# Shaping a minibinder against a Bacteroides AraC family regulator

The binder covers a patch of strands and loops on an AraC family transcriptional regulator from Bacteroides. A tryptophan on one strand offers a broad aromatic face, and the surrounding surface includes a glutamate-bearing loop, a histidine, a glutamine and prolines.

Target sequence, possibly a single domain: MKRYASHFLFLPGHGCLKQYVVEMDEGQGASRVFPLTEEVENTEWLPGVIVLLPFEEAHLGQETVGLSFDKCHNILTAVPPGIEEELPYLVPWLFSPFDFTTMQPGAGTQRKLLQ

Starting minibinder, 85 residues: SRLERKERIFQKIMFKEVKRIFKKNGLWDFIDEEKQEALKKIIKRPRGEALFMTKLLDLLPEGKSLSDEDALEIRRKFKRLRGKL

Predicted complex (target, then binder):
């Protein structure tokens, strides 16, 4: 399984998880998200913010989906209830470079599908 | 042993690099004596970049972080130097 970590894992509509890993199931969405407290195999650390988006929203591009980072200032202490059931339908996008002063994407921010 | 000496050299270089980059970002003043000891363990114990970067950034107070560019520089240095051991 491939795993990713970054500065933050952003769950739109909820907030950001700090020090979390997103684990990918082969050919599907995310399988789990968990805190990175010990060595985990096949884990890449990437600068920026990882955003979990529904498959449909990920294909429409940022300009047409209406993605908002306003809740990225909300630092979560645990995965919100109900998120685990949604993970198979979510895909990770890396937004980089990211503006950590404003907790918003900047003018030069690019997005990249991590799967 | 030769391996032990190489490990000490690695740890010294990494500590200096983290300190340099944290100073460049105005972040070293948040790293007190206790956190400096923690940093030495964070350099010594993790083998992979993900655990290393995660524990490193946890040393910083709420609302403080490295830019993407500087975080990448630290990650790259750790990966390169660790790979020589």
């Amino acid at each position: 399984m491939k795993r990713y970590a970054s500065h933050f894992l952003f769950l739109p509509g909820h907030g950001c998880l700090k020090q979390y890993v997103v684990e990918m199931d082969e050919g599907q969405g995310a399988s789990r998200v968990f805190p990175l407290t010990e060595e985990v195999e096949n884990t890449e650390w990437l600068p920026g913010v990882i955003v979990l988006l529904p498959f449909e929203e990920a294909h429409l591009g940022q300009e047409t989906v209406g993605l908002s980072f306003d809740k990225c200032h909300n630092i979560l202490t645990a995965v919100p209830p109900g998120i685990e059931e949604e993970l198979p339908y979510l895909v990770p996008w890396l937004f980089s470079p990211f503006d950590f002063t404003t907790m918003q994407p900047g003018a030069g921010t690019q997005r990249k599908l991590l799967q | 042993s030769r391996l032990e000496r190489k490990e000490r050299i690695f740890q010294k270089i990494m500590f200096k690099e983290v300190k340099r980059i944290f100073k460049k970002n105005g972040l070293w003043d948040f790293i007190d004596e206790e956190k400096q000891e923690a940093l030495k363990k964070i350099i010594k114990r993790p083998r992979g970049e993900a655990l290393f970067m995660t524990k490193l950034l946890d040393l910083l107070p709420e609302g403080k972080s490295l830019s993407d560019e500087d975080a990448l520089e630290i990650r790259r240095k750790f990966k390169r130097l660790r790979g020589k051991l």

The binder meets this patch with helices 3 and 4 and nearby loops. All structures and outcomes here are computed by modelling and comparing interfaces, rather than measured. Each mutant is made from and compared with the current lead, initially the starting design.

## Met53Trp

Binder Met53, in helix 3, rests against target Trp45. Does replacing it with tryptophan weaken predicted binding?

Prediction: Yes, greatly, and methionine stays. The mutant cannot be placed reliably on the target. A rigid indole may not fit where the flexible methionine lies.

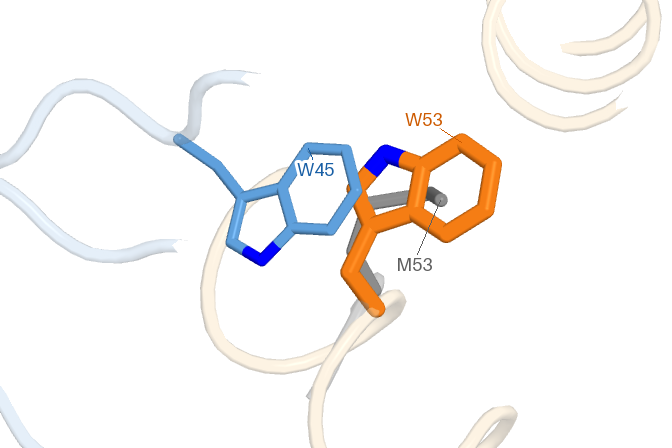
Met53Trp beside target Trp45, with the old side chain gray, the new one orange and target residues blue. In every panel, a dashed line is a polar contact in that particular model; the text follows the consensus of the predictions, so the two can differ.

## Arg75Tyr

Binder Arg75, in helix 4, lies against target Trp45 and hydrogen-bonds to its backbone. How does tyrosine here alter recognition?

Prediction: Recognition worsens, so arginine is kept. Tyr75 makes no lasting contact, although binder Asp68 gains a hydrogen bond to the backbone of target Gly48. The stiff ring probably cannot reproduce arginine's reach and bonding geometry.

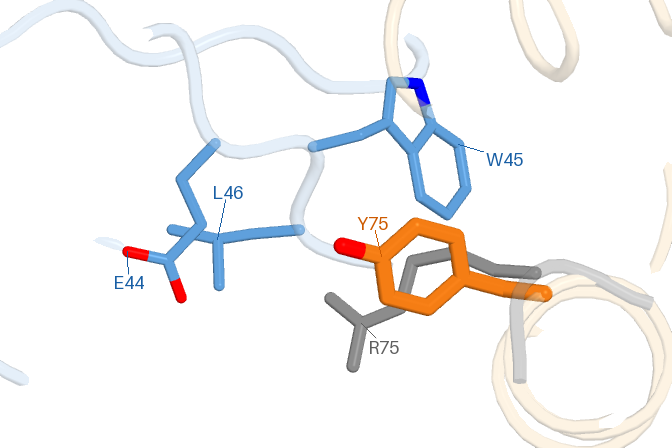
Arg75Tyr with target Glu44, Trp45 and Leu46.

## Ala50Tyr

Binder Ala50, in helix 3, sits against target Thr43. Could tyrosine boost the modelled affinity?

Prediction: No, it likely reduces binding sharply and is dropped. No dependable bound arrangement emerges, suggesting that a ring cannot be accommodated in place of the methyl group.

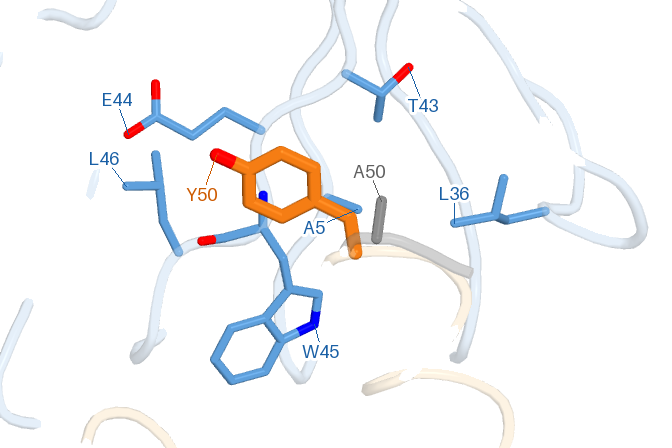
Ala50Tyr laid onto the current lead's pose, near target Leu36, Thr43 and Trp45.

## Ala50Arg

Arginine puts a long, charged side chain at the same binder position, facing target Thr43. Should it be avoided?

Prediction: Yes, computed binding drops steeply, and alanine remains. The binder's placement becomes uncertain. Despite the target's nearby glutamates, room may matter more here than charge.

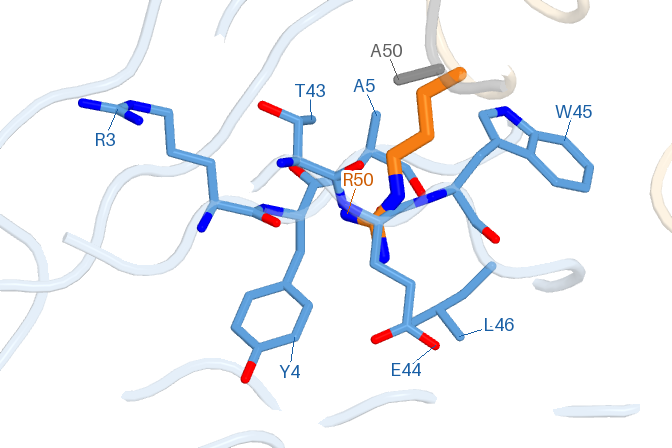
Ala50Arg laid onto the current lead's pose, near target Thr43, Glu44 and Trp45.

## Ser65Gln

Binder Ser65, in the loop between helices 3 and 4, hydrogen-bonds to target His7. Is glutamine a help, a hindrance or neither?

Prediction: Neither, really, so the current lead stands. Gln65 keeps the bond and touches target Phe100. However, binder Glu49 loses its hydrogen bond to the target's Trp45 backbone, and binder Asp58 its packing against target Gln19. Gains and losses may cancel.

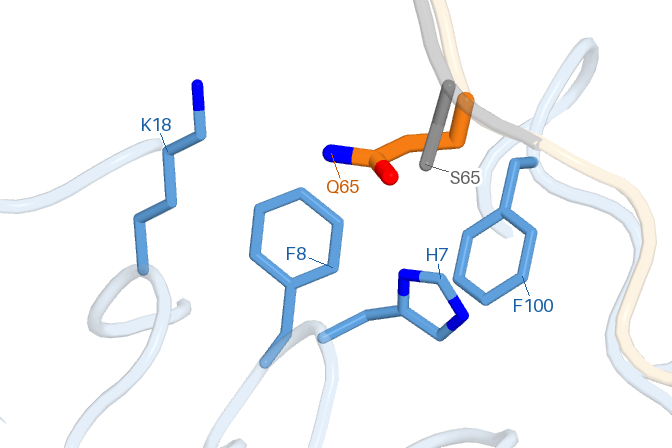
Ser65Gln with target His7, Phe8, Lys18 and Phe100.

## Asp58Glu

Binder Asp58, in helix 3, touches and hydrogen-bonds to target Gln19. Is glutamate expected to make a weaker binder?

Prediction: Yes, a far weaker one, and aspartate is retained. No trustworthy complex forms in the model. Since the charge is unchanged, the extra methylene may misplace the carboxylate.

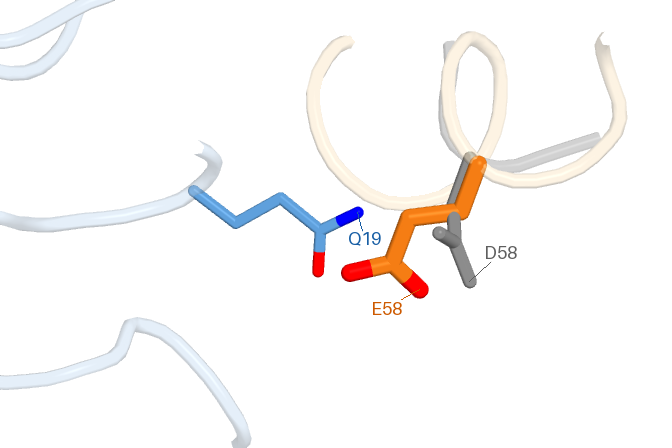
Asp58Glu laid onto the current lead's pose, beside target Gln19.

## Ala50Leu

Leucine enlarges the hydrophobic group that binder Ala50 presents to target Thr43. What happens to recognition?

Prediction: It worsens greatly, and the mutant is set aside with no clear binding mode. Leucine suits helices well, so its bulk is the likelier problem.

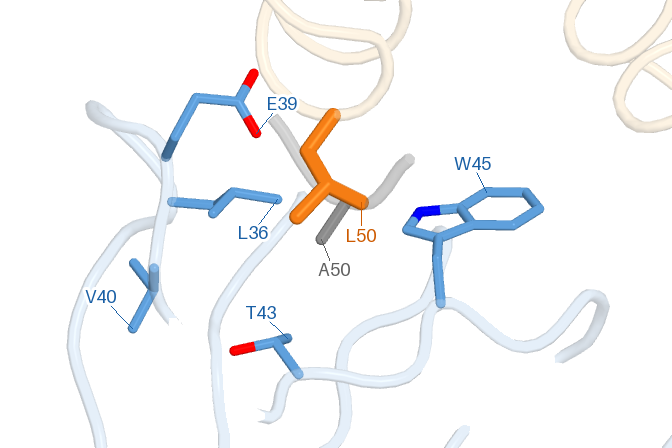
Ala50Leu among target Leu36, Glu39, Val40, Thr43 and Trp45.

## Ala50Ile

Isoleucine, which branches next to the backbone, replaces binder Ala50 against target Thr43. Could this shape raise predicted affinity?

Prediction: No, binding likely falls a long way, and the current lead is unchanged. The docking is again unreliable, plausibly because of crowding close to the helix.

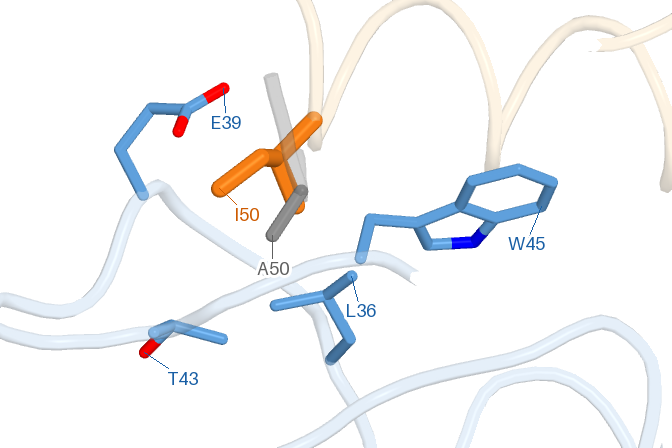
Ala50Ile among target Leu36, Glu39, Thr43 and Trp45.

## Ala50Ser

Serine adds a hydroxyl to the methyl group with which binder Ala50 meets target Thr43. Is this a replacement to avoid?

Prediction: Yes, modelled binding drops severely, so alanine stays. Even this mutant lacks a convincing position on the target. The site seems both tight and unwelcoming to a polar group, and serine may also weaken the helix.

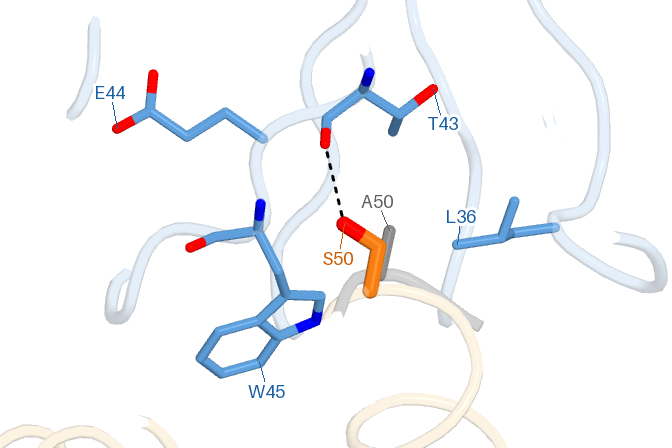
Ala50Ser with target Leu36, Thr43, Glu44 and Trp45.

## Thr54Ser

Binder Thr54, in helix 3, nestles against target Gln19 and Leu36. Does serine, a methyl group smaller, help, hinder or do neither?

Prediction: It helps, and this mutant becomes the current lead. Ser54 still touches Leu36 and hydrogen-bonds to Gln19 through both side chain and backbone, while binder Asp58 stops packing against Gln19. Losing the methyl may let the hydroxyl turn toward the target's amide.

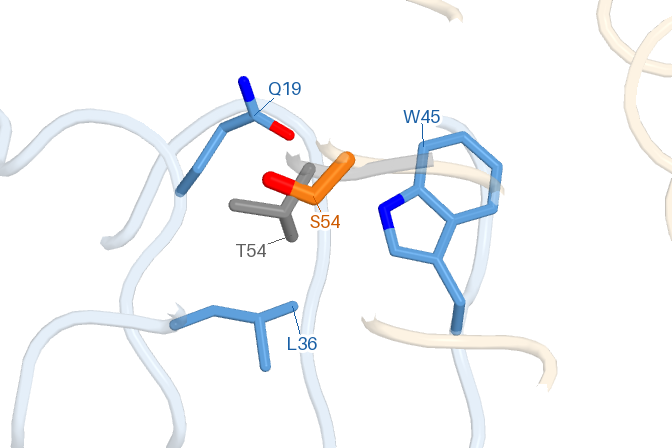
Thr54Ser with target Gln19, Leu36 and Trp45.

## Asp58Asn

In the current lead, binder Asp58 still hydrogen-bonds to target Gln19. Does asparagine, similar in size but neutral, weaken predicted binding?

Prediction: Yes, by a wide margin, and it is not kept. Binder Asn58 and Ser54 touch Gln19, but both positions lose their side-chain hydrogen bonds to it, and binder Leu57 leaves target His7. New contacts from binder Leu51 to target Leu36 and from the binder's Leu60 backbone to target Lys18 do not compensate. Taken with Asp58Glu, this suggests that both length and a carboxylate matter.

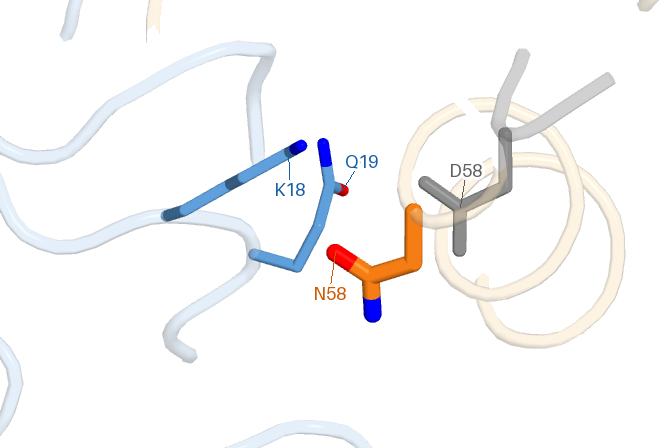
Asp58Asn with target Lys18 and Gln19.

## Leu57Phe

Binder Leu57, in helix 3, contacts target His7 and Trp45. How does phenylalanine change recognition?

Prediction: Recognition improves, and Phe57 joins Ser54 in the current lead. Its partners are the same, so the contacts alone do not explain the gain. A flat aromatic side chain may fit the target's rings more closely.

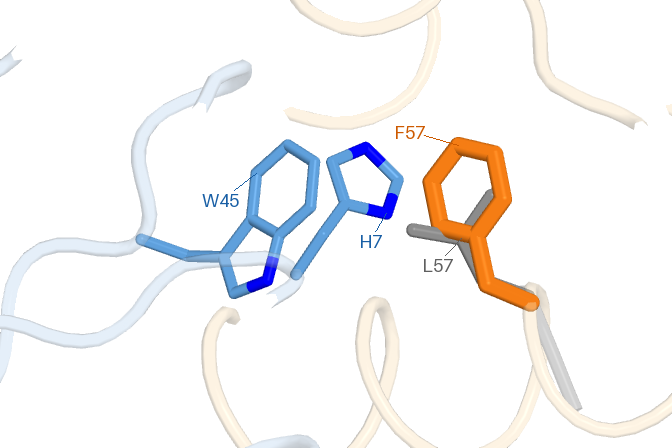
Leu57Phe with target His7 and Trp45.

## Ser65Asp

The binder's loop residue Ser65 now leans on target Phe100. Could aspartate strengthen computed binding?

Prediction: No, it likely reduces binding, and serine remains. Asp65 keeps that contact and adds a hydrogen bond to target His7, which leaves the decline unexplained. One possibility is the cost of partly shielding a charge from water, which neutral glutamine avoids.

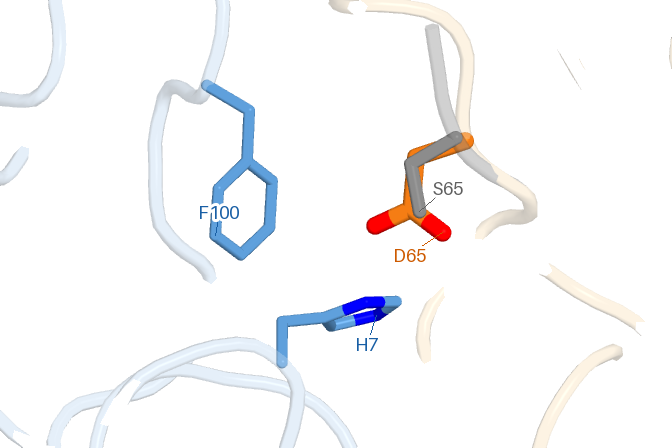
Ser65Asp with target His7 and Phe100.

## Met53Ile

Isoleucine replaces binder Met53, putting a branched hydrophobic group where an unbranched one meets target Trp45. Should it be avoided?

Prediction: Yes, expected binding drops sharply, so methionine is kept. Ile53 still touches Trp45, but binder Arg47 and Glu49 lose their hydrogen bonds to target Glu39 and Trp45, and binder Ala50 loses the contact it now has with target Leu36. Like tryptophan, isoleucine may lack the pliability needed to seat helix 3.

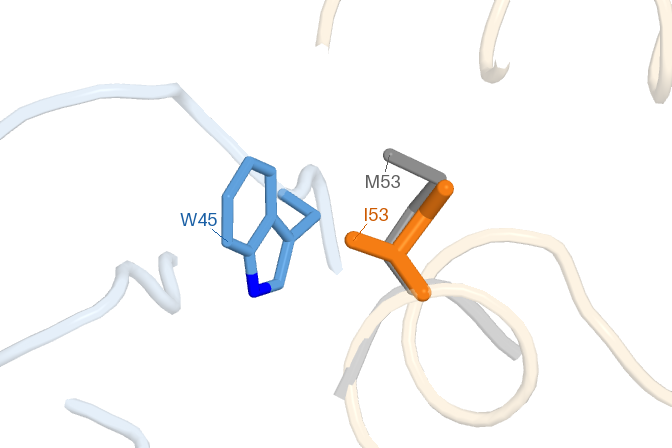
Met53Ile beside target Trp45.

## Arg75His

In the current lead, binder Arg75 forms a salt bridge with target Glu44 and hydrogen-bonds to the target's Trp45 backbone. What is the verdict on histidine: help, hindrance or neither?

Prediction: A major hindrance, and arginine stays. His75 only grazes Trp45, while binder Glu49 loses its bond to that residue and binder Ala50 parts from target Leu36. Short and mostly neutral, histidine probably shares tyrosine's inability to mimic an extended guanidinium group.

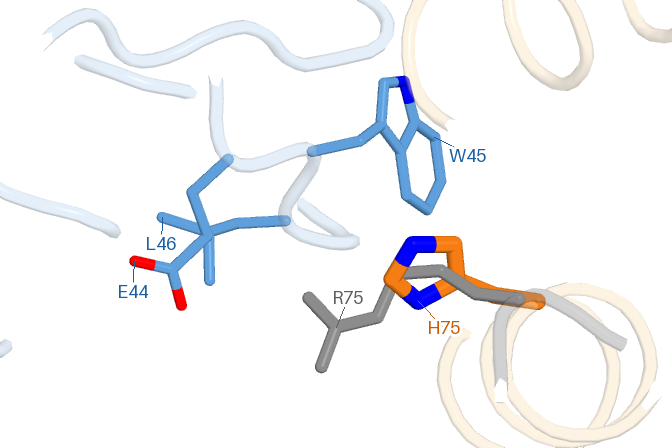
Arg75His with target Glu44, Trp45 and Leu46.

## Arg47Asn

Binder Arg47, in the loop before helix 3, hydrogen-bonds through its backbone to target Glu39. Does asparagine make the modelled binding weaker?

Prediction: Yes, weaker, so the current lead holds. Asn47 hardly meets Glu39. Binder Glu49 and Ala50 again lose their links to target Trp45 and Leu36, while binder Leu51 gains contact with target Leu36 and Thr37. Arginine's charge may help hold this segment against the acidic loop.

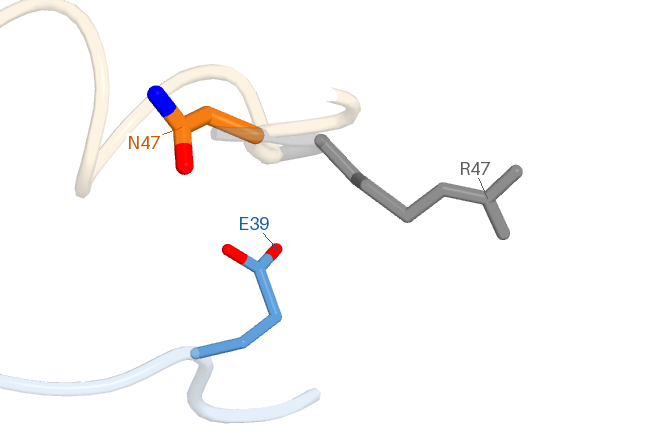
Arg47Asn beside target Glu39.

## The resulting design

The best design carries Thr54Ser and Leu57Phe. It is predicted to bind far better than the starting design, with a confidently modelled interface.

Final sequence: SRLERKERIFQKIMFKEVKRIFKKNGLWDFIDEEKQEALKKIIKRPRGEALFMSKLFDLLPEGKSLSDEDALEIRRKFKRLRGKL

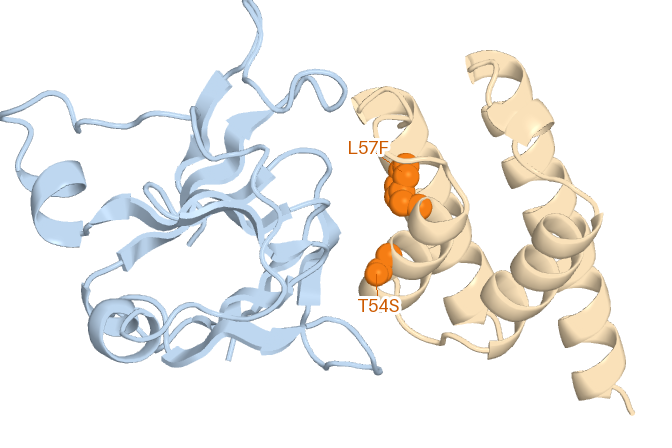
The final complex, with the target pale blue, the binder pale orange and the Thr54Ser and Leu57Phe side chains as orange spheres.

## What this target wants

The predictions favor a binder built around target Trp45, with flexible methionine at binder position 53, aromatic phenylalanine at 57 that also meets target His7, and arginine at 75 to reach the Trp45 backbone and target Glu44. Target Gln19 is best served by hydrogen bonds from binder Ser54 and Asp58. Near target Thr43 and Glu39, the predictions favor alanine at binder position 50 and arginine at 47.

They disfavor added bulk or polarity at binder position 50, tryptophan or isoleucine at 53, a longer or neutral side chain at 58, rings at 75 and asparagine at 47. Position 65 appears to tolerate neutral glutamine, but aspartate there is best avoided.